# Substitutions in a minibinder against a YbgC/FadM family thioesterase

The target is a YbgC/FadM family acyl-CoA thioesterase from an Omnitrophica bacterium.

Target sequence: MAHRLRRKIYYHDTDAGGVVYYANYLKHFEEARTEFLADNGVDINMLMQKGIWFVVKGIEVNYRKPARYSDLIDISTGITKLKHVSIDFLQEARKGDELLVSARTVLVCVDSGFRACQIPEEVEECLRK

Starting minibinder: SSRLRRAAEEVAEFLARQNGNARLLSLEIESDNRARIRLETPSGSEIDIRVSFDGGKLRFYSS

Co-folded model of the target and the binder:
Amino acid sequence: MAHRLRRKIYYHDTDAGGVVYYANYLKHFEEARTEFLADNGVDINMLMQKGIWFVVKGIEVNYRKPARYSDLIDISTGITKLKHVSIDFLQEARKGDELLVSARTVLVCVDSGFRACQIPEEVEECLRK
Amino acid sequence: SSRLRRAAEEVAEFLARQNGNARLLSLEIESDNRARIRLETPSGSEIDIRVSFDGGKLRFYSS
């Protein structure tokens, strides 16, 4: 299932050279994952209140081309693998048809002690549709 | 390099927030393209993060 989130690049996103900070993409991708999950019926805030978190276990980001102030970026989000304790995502940031940045992210489900735990069955069911 | 240091600092801040506002224990630049970040979660667990930034590719993994 694919999801798109459109964002505009603002001045505060960019460094002195006028290009988006590398780590700002981490924030943009995190926002997009949150919206993807919400659109699939998974409310991260509700899970947190139940002592369940999703944390980034690892990420690989490929910065192919820069984005600049006032660019309009489409961020696509999709799940590539769903395991009992983790979710693998593929995310891409595009300016029109041009791929600027791609990311592969592994989220791990953890409990309040930050130990790996099983993703609740109802959450898995929401994400397998 | 300055790009690696900046990226590692931003990764550390991002992951600290994601891990319950974990406390930064250390950030060490190991080479021109590798860094190590250590965080302490509120529960006292330590997260060890290896960061690499080479050829336009940023990777980090926690253990």

However plausible they seem, the structures and binding effects described here are computed predictions, not measurements.

## The paired strand and its flanks

The first step puts tyrosine in place of both Phe53 and Arg59 of the binder, and the prediction is essentially unchanged. Tyr53 meets target Tyr22 and Tyr63 as phenylalanine does, while Tyr59 gives up a salt bridge to target Glu60. The binder adopts a different pose, so the value of that bridge is hard to judge. The starting design remains the running best.

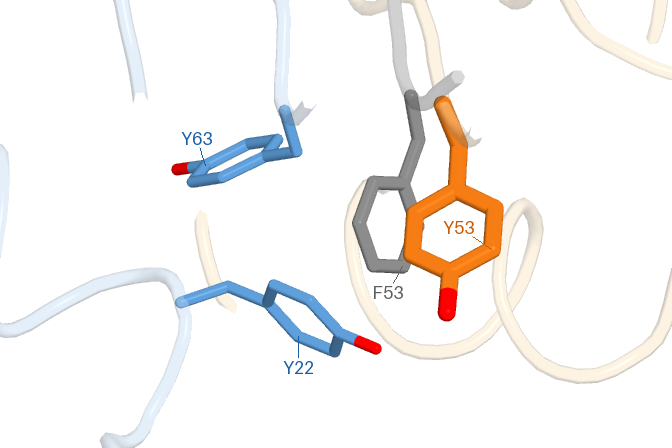
Tyrosine (orange) in place of Phe53 (gray) beside target Tyr22 and Tyr63 (blue), with the old binder laid onto the new pose. Only one of the repeated predictions is pictured each time, with dashes for its possible hydrogen bonds; the text counts only contacts that most of the models share.

Lysine in place of Asn19, with tyrosine in place of Phe60, is predicted to diminish binding greatly, and both are discarded. Loop residue Asn19 rests against target Phe114, which lysine only grazes. Tyr60 retains the backbone pairing with target Ile59 and the contacts with target Leu26 and Val56. A hydroxyl may be costly among these nonpolar side chains, although either substitution could be responsible.

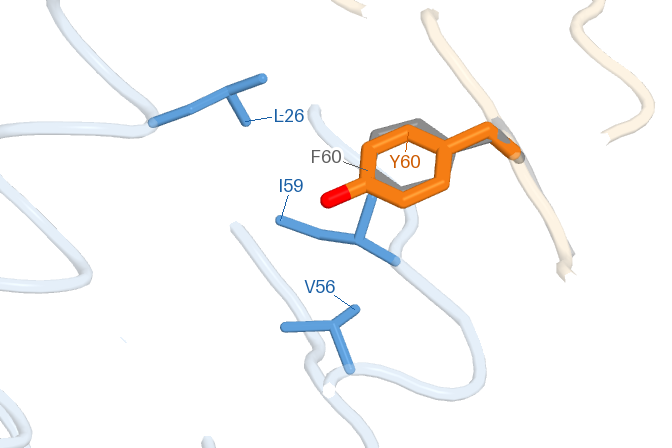
Tyrosine in place of Phe60, with target Leu26, Val56 and Ile59.

With aspartate in place of Phe53 and glutamate in place of Ser62, the design comes out behind in the prediction and is dropped. Asp53 loses nearly all contact with target Tyr22 and Tyr63, and Glu62 forfeits serine's hydrogen bonds to target Lys57. A charge in an aromatic neighborhood and a loosened strand end are both plausible causes.

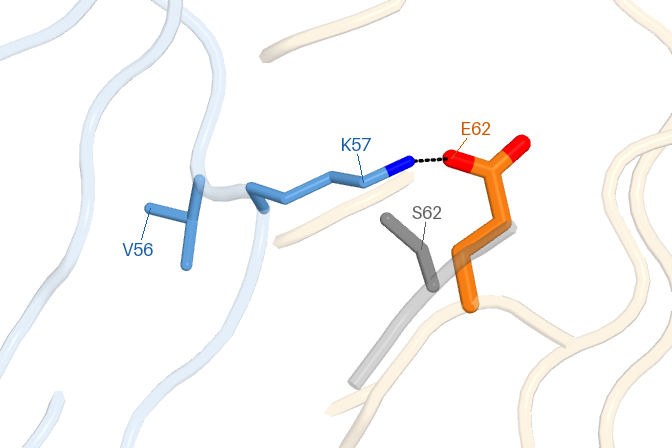
Glutamate in place of Ser62, near target Val56 and Lys57.

Arginine in place of the binder's Lys57 is level by the score and is not adopted. It preserves the salt bridge to target Glu60 and forms a hydrogen bond to target Asn62, while binder Arg6 loses touch with target Tyr21. Either long, positive side chain appears adequate here.

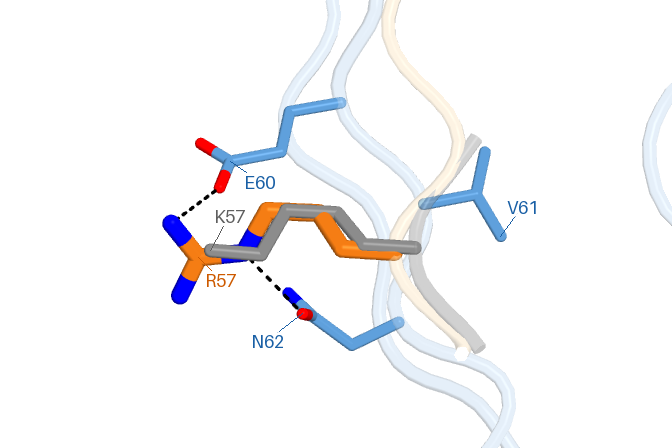
Arginine in place of binder Lys57, with target Glu60, Val61 and Asn62.

Threonine in place of Ser62 and leucine in place of Ser63 are together expected neither to help nor to hurt, so the serines stay. Thr62 maintains the backbone pairing with target Lys57, suggesting that a branched side chain fits this strand. Leu63 is as marginal to the interface as the serine it replaces.

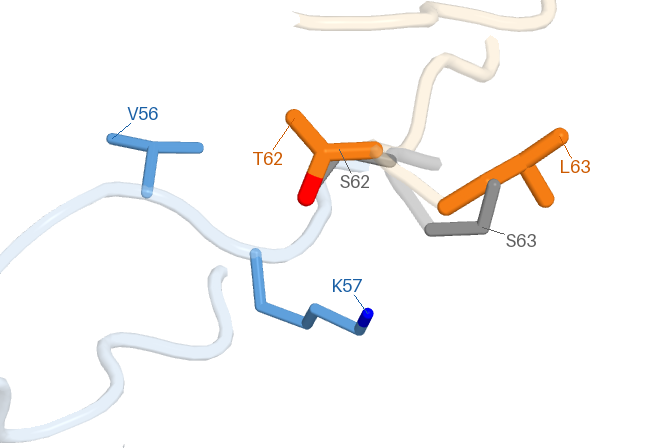
Threonine in place of Ser62 and leucine in place of Ser63, near target Val56 and Lys57.

## Around target Tyr21, Tyr22 and Ala23

In the binder's helix, tryptophan in place of Arg6 and proline in place of Glu10 leave the prediction about where it was, and neither is kept. Position 6 moves its contact from target Tyr21 to Tyr22, and proline cannot reproduce the hydrogen bond to the backbone of target Ala23. New loop contacts with target Gly113 and Phe114 may compensate.

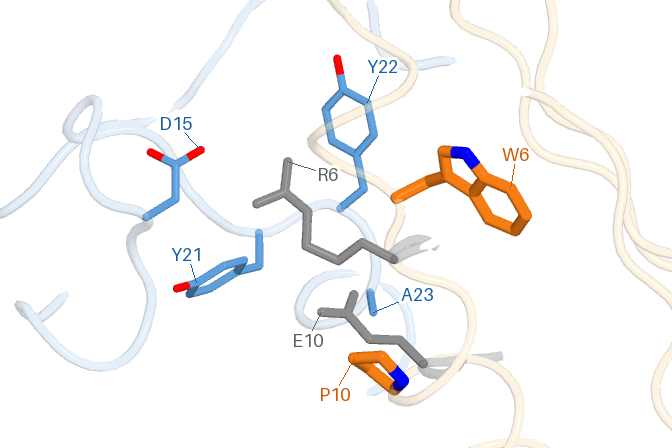
Tryptophan in place of Arg6 and proline in place of Glu10, with target Asp15, Tyr21, Tyr22 and Ala23.

Methionine in place of Phe53 also ties with the running best, which stands. The flexible side chain still reaches target Tyr22 but no longer target Tyr63. Because this substitution comes alone, it suggests that position 53 does not require an aromatic ring.

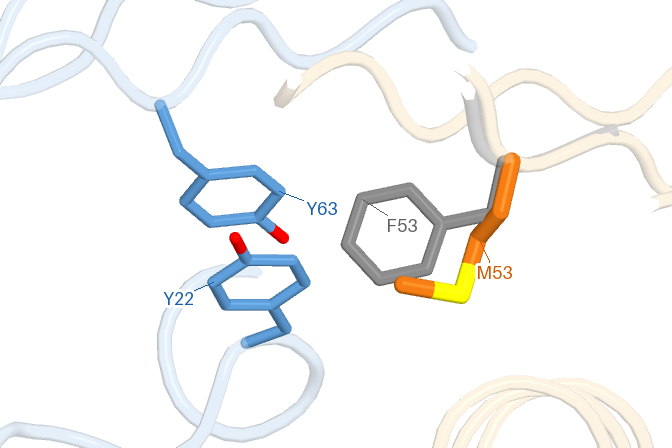
Methionine in place of Phe53, beside target Tyr22 and Tyr63.

Glutamine in place of Glu10, combined with tyrosine in place of Phe53, is inferior by the score and is set aside. Gln10 keeps the hydrogen bond to target Ala23 and adds contact with target Tyr21. Tyr53 forms a hydrogen bond to target Tyr22 but leaves target Tyr63. Since methionine gives up that same contact without penalty, these changes do not readily explain the decline.

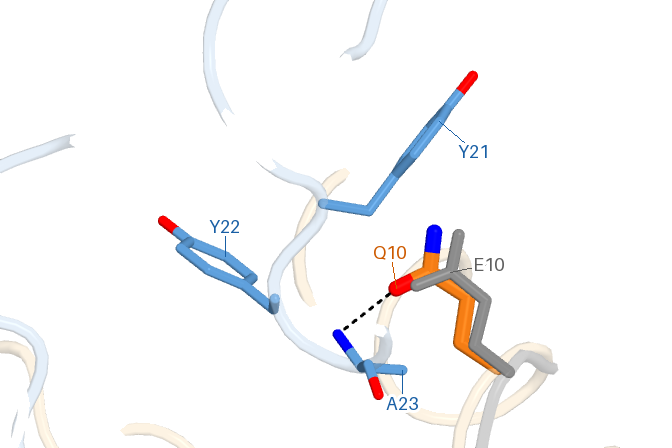
Glutamine in place of Glu10, with target Tyr21, Tyr22 and Ala23.

## The Phe114 patch, the helix face and the strand edge

Phenylalanine in place of Ser43 is expected to hurt binding, so serine is retained. Whereas serine only brushes target Gly113, the ring lies against target Trp53, Ser112 and Phe114; elsewhere, binder Arg3 parts from target Tyr22. The added contact does not account for the result, though the binder's loop may accommodate a bulky residue poorly.

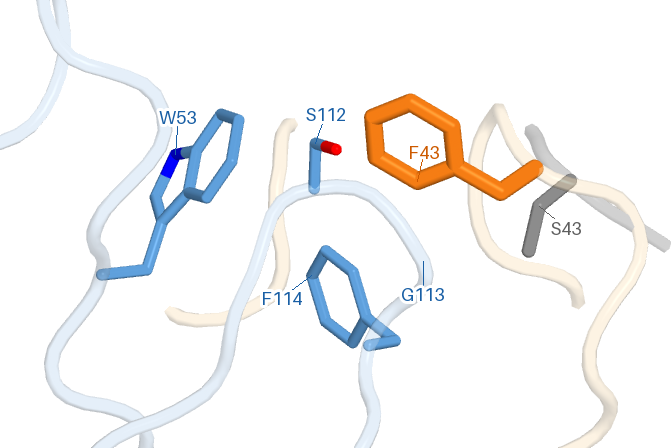
Phenylalanine in place of Ser43, with target Trp53, Ser112, Gly113 and Phe114.

Valine in place of Gln18 and glutamate in place of Tyr61 make no appreciable difference to the prediction and are not carried forward. Position 18 remains at the fringe of target Phe54 and Val56, and Glu61 largely loses tyrosine's contact with target Gly58. The ring at 61 therefore seems to contribute little.

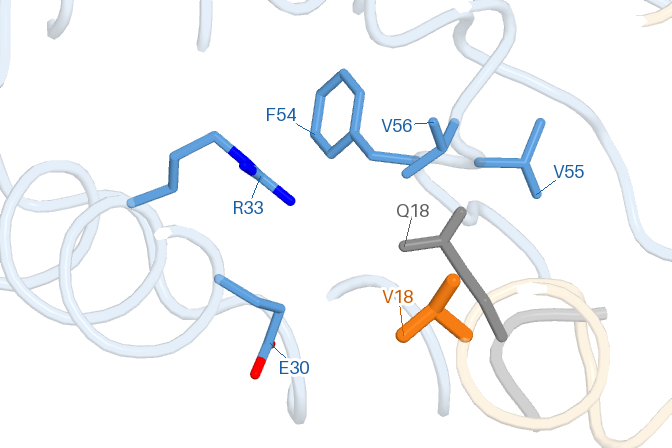
Valine in place of Gln18, near target Glu30, Arg33, Phe54, Val55 and Val56.

The next step puts tyrosine in place of Glu10 and valine in place of Leu58, and it comes out behind in the prediction. Tyr10 exchanges the hydrogen bond to target Ala23 for contact with target Tyr21. The shorter Val58 loses both the backbone pairing with target Val61 and the contact with target Tyr63. The pose shifts, and binder Gly56 also loses its backbone bond to target Tyr63, making weakened strand pairing a likely cause. The starting design is still the running best.

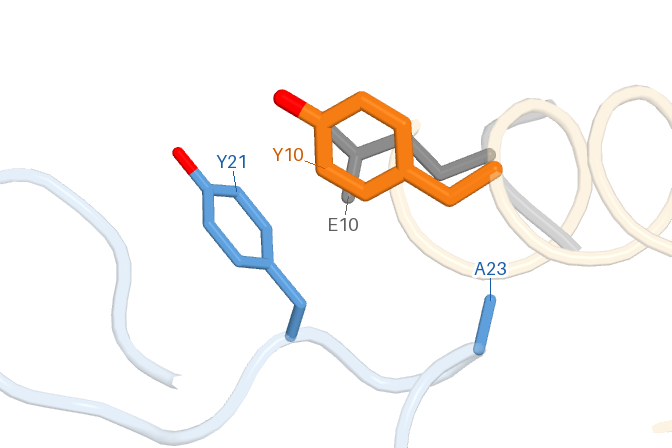
Tyrosine in place of Glu10 near target Tyr21 and Ala23, with the old binder laid onto the new pose.

Methionine in place of Gly20, together with valine in place of Ser62, is predicted to boost binding, and this design becomes the running best. Glycine scarcely reaches target Phe114, whereas methionine spans target Trp53, Ser112 and Phe114, a largely aromatic surface suited to a pliable nonpolar chain. Valine, which favors strands, keeps the backbone bonds to target Lys57 and also nestles against that residue. Binder Gln18 and Ser43 gain contacts with target Glu30 and Gly113, respectively. The contributions of the two substitutions cannot be separated.

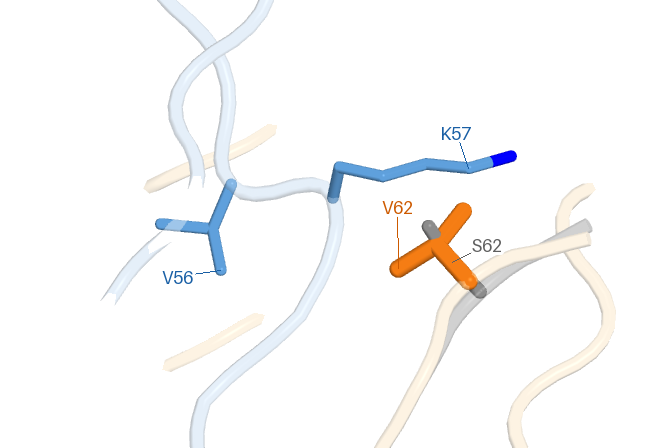
Valine in place of Ser62, beside target Val56 and Lys57.

On this new background, leucine in place of Phe53 and tyrosine in place of Arg59 are inferior by the score and are rejected. Leu53 touches target Tyr63 but not target Tyr22, and Tyr59 loses the salt bridge to target Glu60. The pose shifts, with binder Phe14 and Gln18 leaving target Glu30 and binder Leu15 leaving target Val56. Tyr59 belonged to a neutral pair earlier, so the lost helix contacts may matter more than the bridge itself.

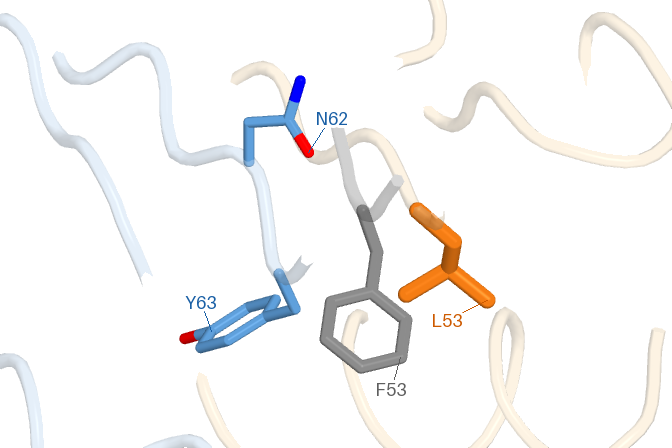
Leucine in place of Phe53 near target Asn62 and Tyr63, with the old binder laid onto the new pose.

Arginine in place of Phe14, with alanine in place of Ser43, is predicted to diminish binding, and the running best is unchanged. Arg14 forms a salt bridge with target Glu30 but abandons the ring's contacts with target Leu26 and Ile59. Ala43 loses serine's contact with target Gly113. The new charge pair apparently fails to repay these losses.

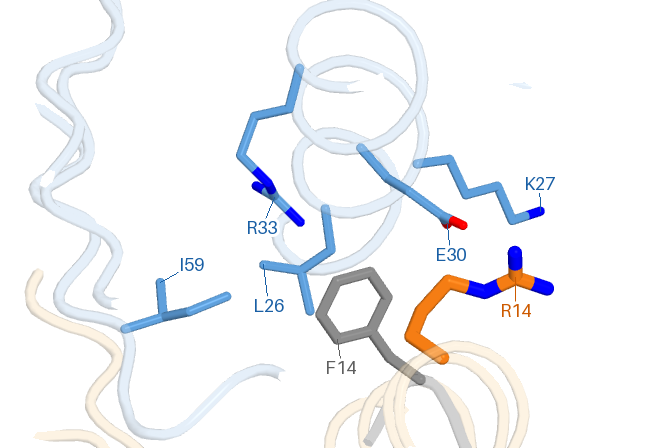
Arginine in place of Phe14, with target Leu26, Lys27, Glu30, Arg33 and Ile59.

Leucine in place of Ile47 comes out ahead in the prediction and joins Met20 and Val62 in the running best. Both isomers lie against target Phe114, but with leucine, binder Asn19 returns to that ring, and the hydrogen bond to the backbone of target Gly113 passes from binder Ser45 to Ser43. The gain belongs to this substitution alone, perhaps because moving the side chain's branch point lets its neighbors fit the target loop better.

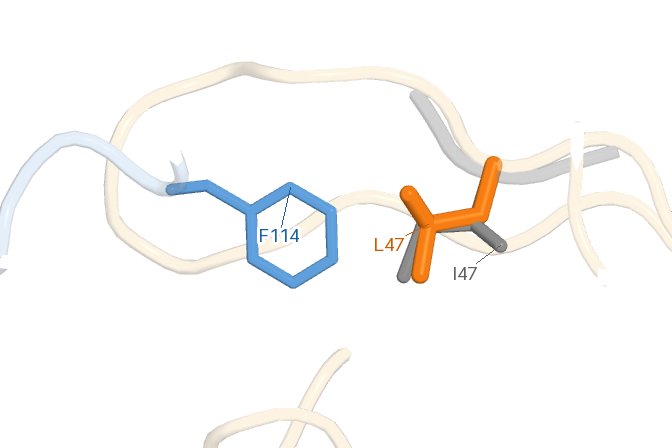
Leucine in place of Ile47, beside target Phe114.

Valine in place of Ser45 and isoleucine in place of Phe60 are together expected to help, and both are kept. Val45 offers target Phe114 a more hydrophobic neighbor than serine. Ile60 preserves the pairing and contact with target Ile59 but no longer reaches target Leu26, which binder Leu58 now meets. Both new residues favor strand conformations, which may contribute, though neither is tested alone.

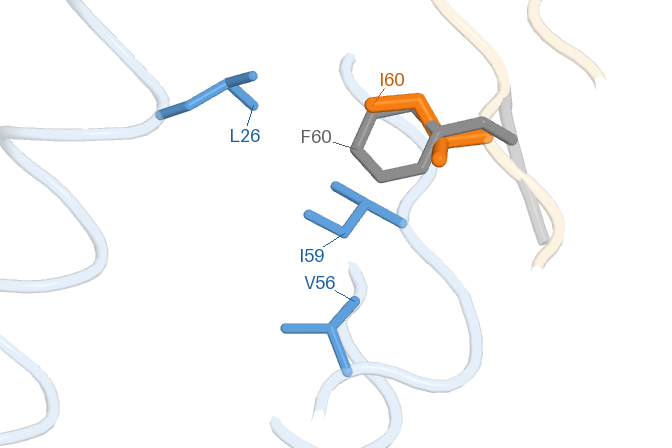
Isoleucine in place of Phe60, with target Leu26, Val56 and Ile59.

Tyrosine in place of Phe14, with arginine in place of Met20, comes out behind in the prediction and is not adopted. Tyr14 stays against target Leu26 and Lys27 and forms a hydrogen bond to target Glu30. Arg20 keeps target Trp53 but loses target Ser112 and Phe114, while binder Gln18 withdraws from target Glu30 and Val56. Poorer coverage of the aromatic patch is a reasonable explanation, although the added hydroxyl may share the blame.

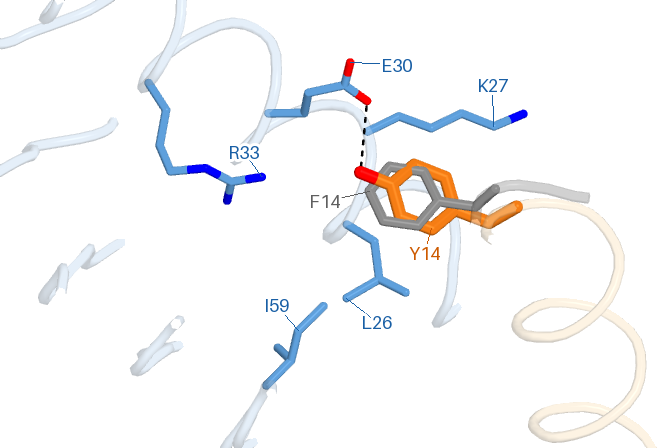
Tyrosine in place of Phe14, with target Leu26, Lys27, Glu30, Arg33 and Ile59.

## The interface as a whole

The best design overall carries Met20, Val45, Leu47, Ile60 and Val62. It is far superior to the start by the score, and its interface is modelled with confidence.

Final minibinder: SSRLRRAAEEVAEFLARQNMNARLLSLEIESDNRARIRLETPSGVELDIRVSFDGGKLRIYVS

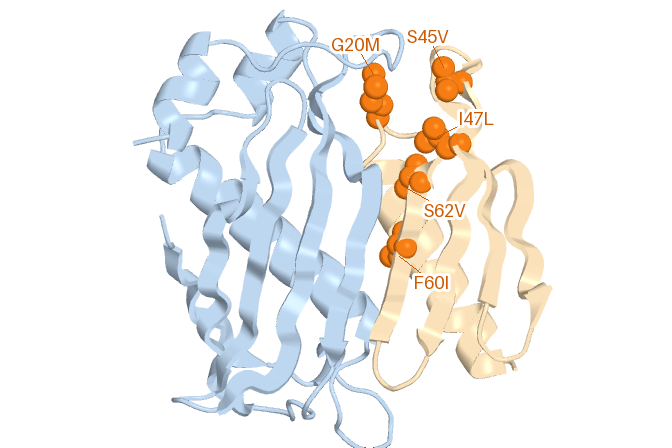
The final complex, with the target pale blue, the binder pale orange and the side chains that differ from the start as orange spheres.

The predictions favor a binder that pairs along the target's strand edge, with backbone bonds from binder Gly56, Leu58, Ile60 and Val62 to target Tyr63, Val61, Ile59 and Lys57, respectively. Leucine suits position 58, and branched nonpolar residues suit 60 and 62. Between them, positive side chains at binder positions 57 and 59 complement target Glu60.

They also favor an aliphatic surround for target Phe114, supplied by binder Met20, Val45 and Leu47, with the small, polar Ser43 bonding to target Gly113. On the helix, the preferred residue at 14 is phenylalanine, against target Leu26, Lys27 and Glu30, while binder Leu15 and Gln18 cover target Val56. Binder positions 6, 61 and 63 appear more permissive.

The clearest thing to avoid is phenylalanine at binder position 43, which is predicted to hurt on its own. With less certainty, because they come in pairs, the predictions disfavor tyrosine at 60 and lysine at 19, acidic residues at 53 and 62, valine at 58, and arginine at 14 or 20. Across these steps, a new polar contact seems a poor exchange for lost nonpolar coverage.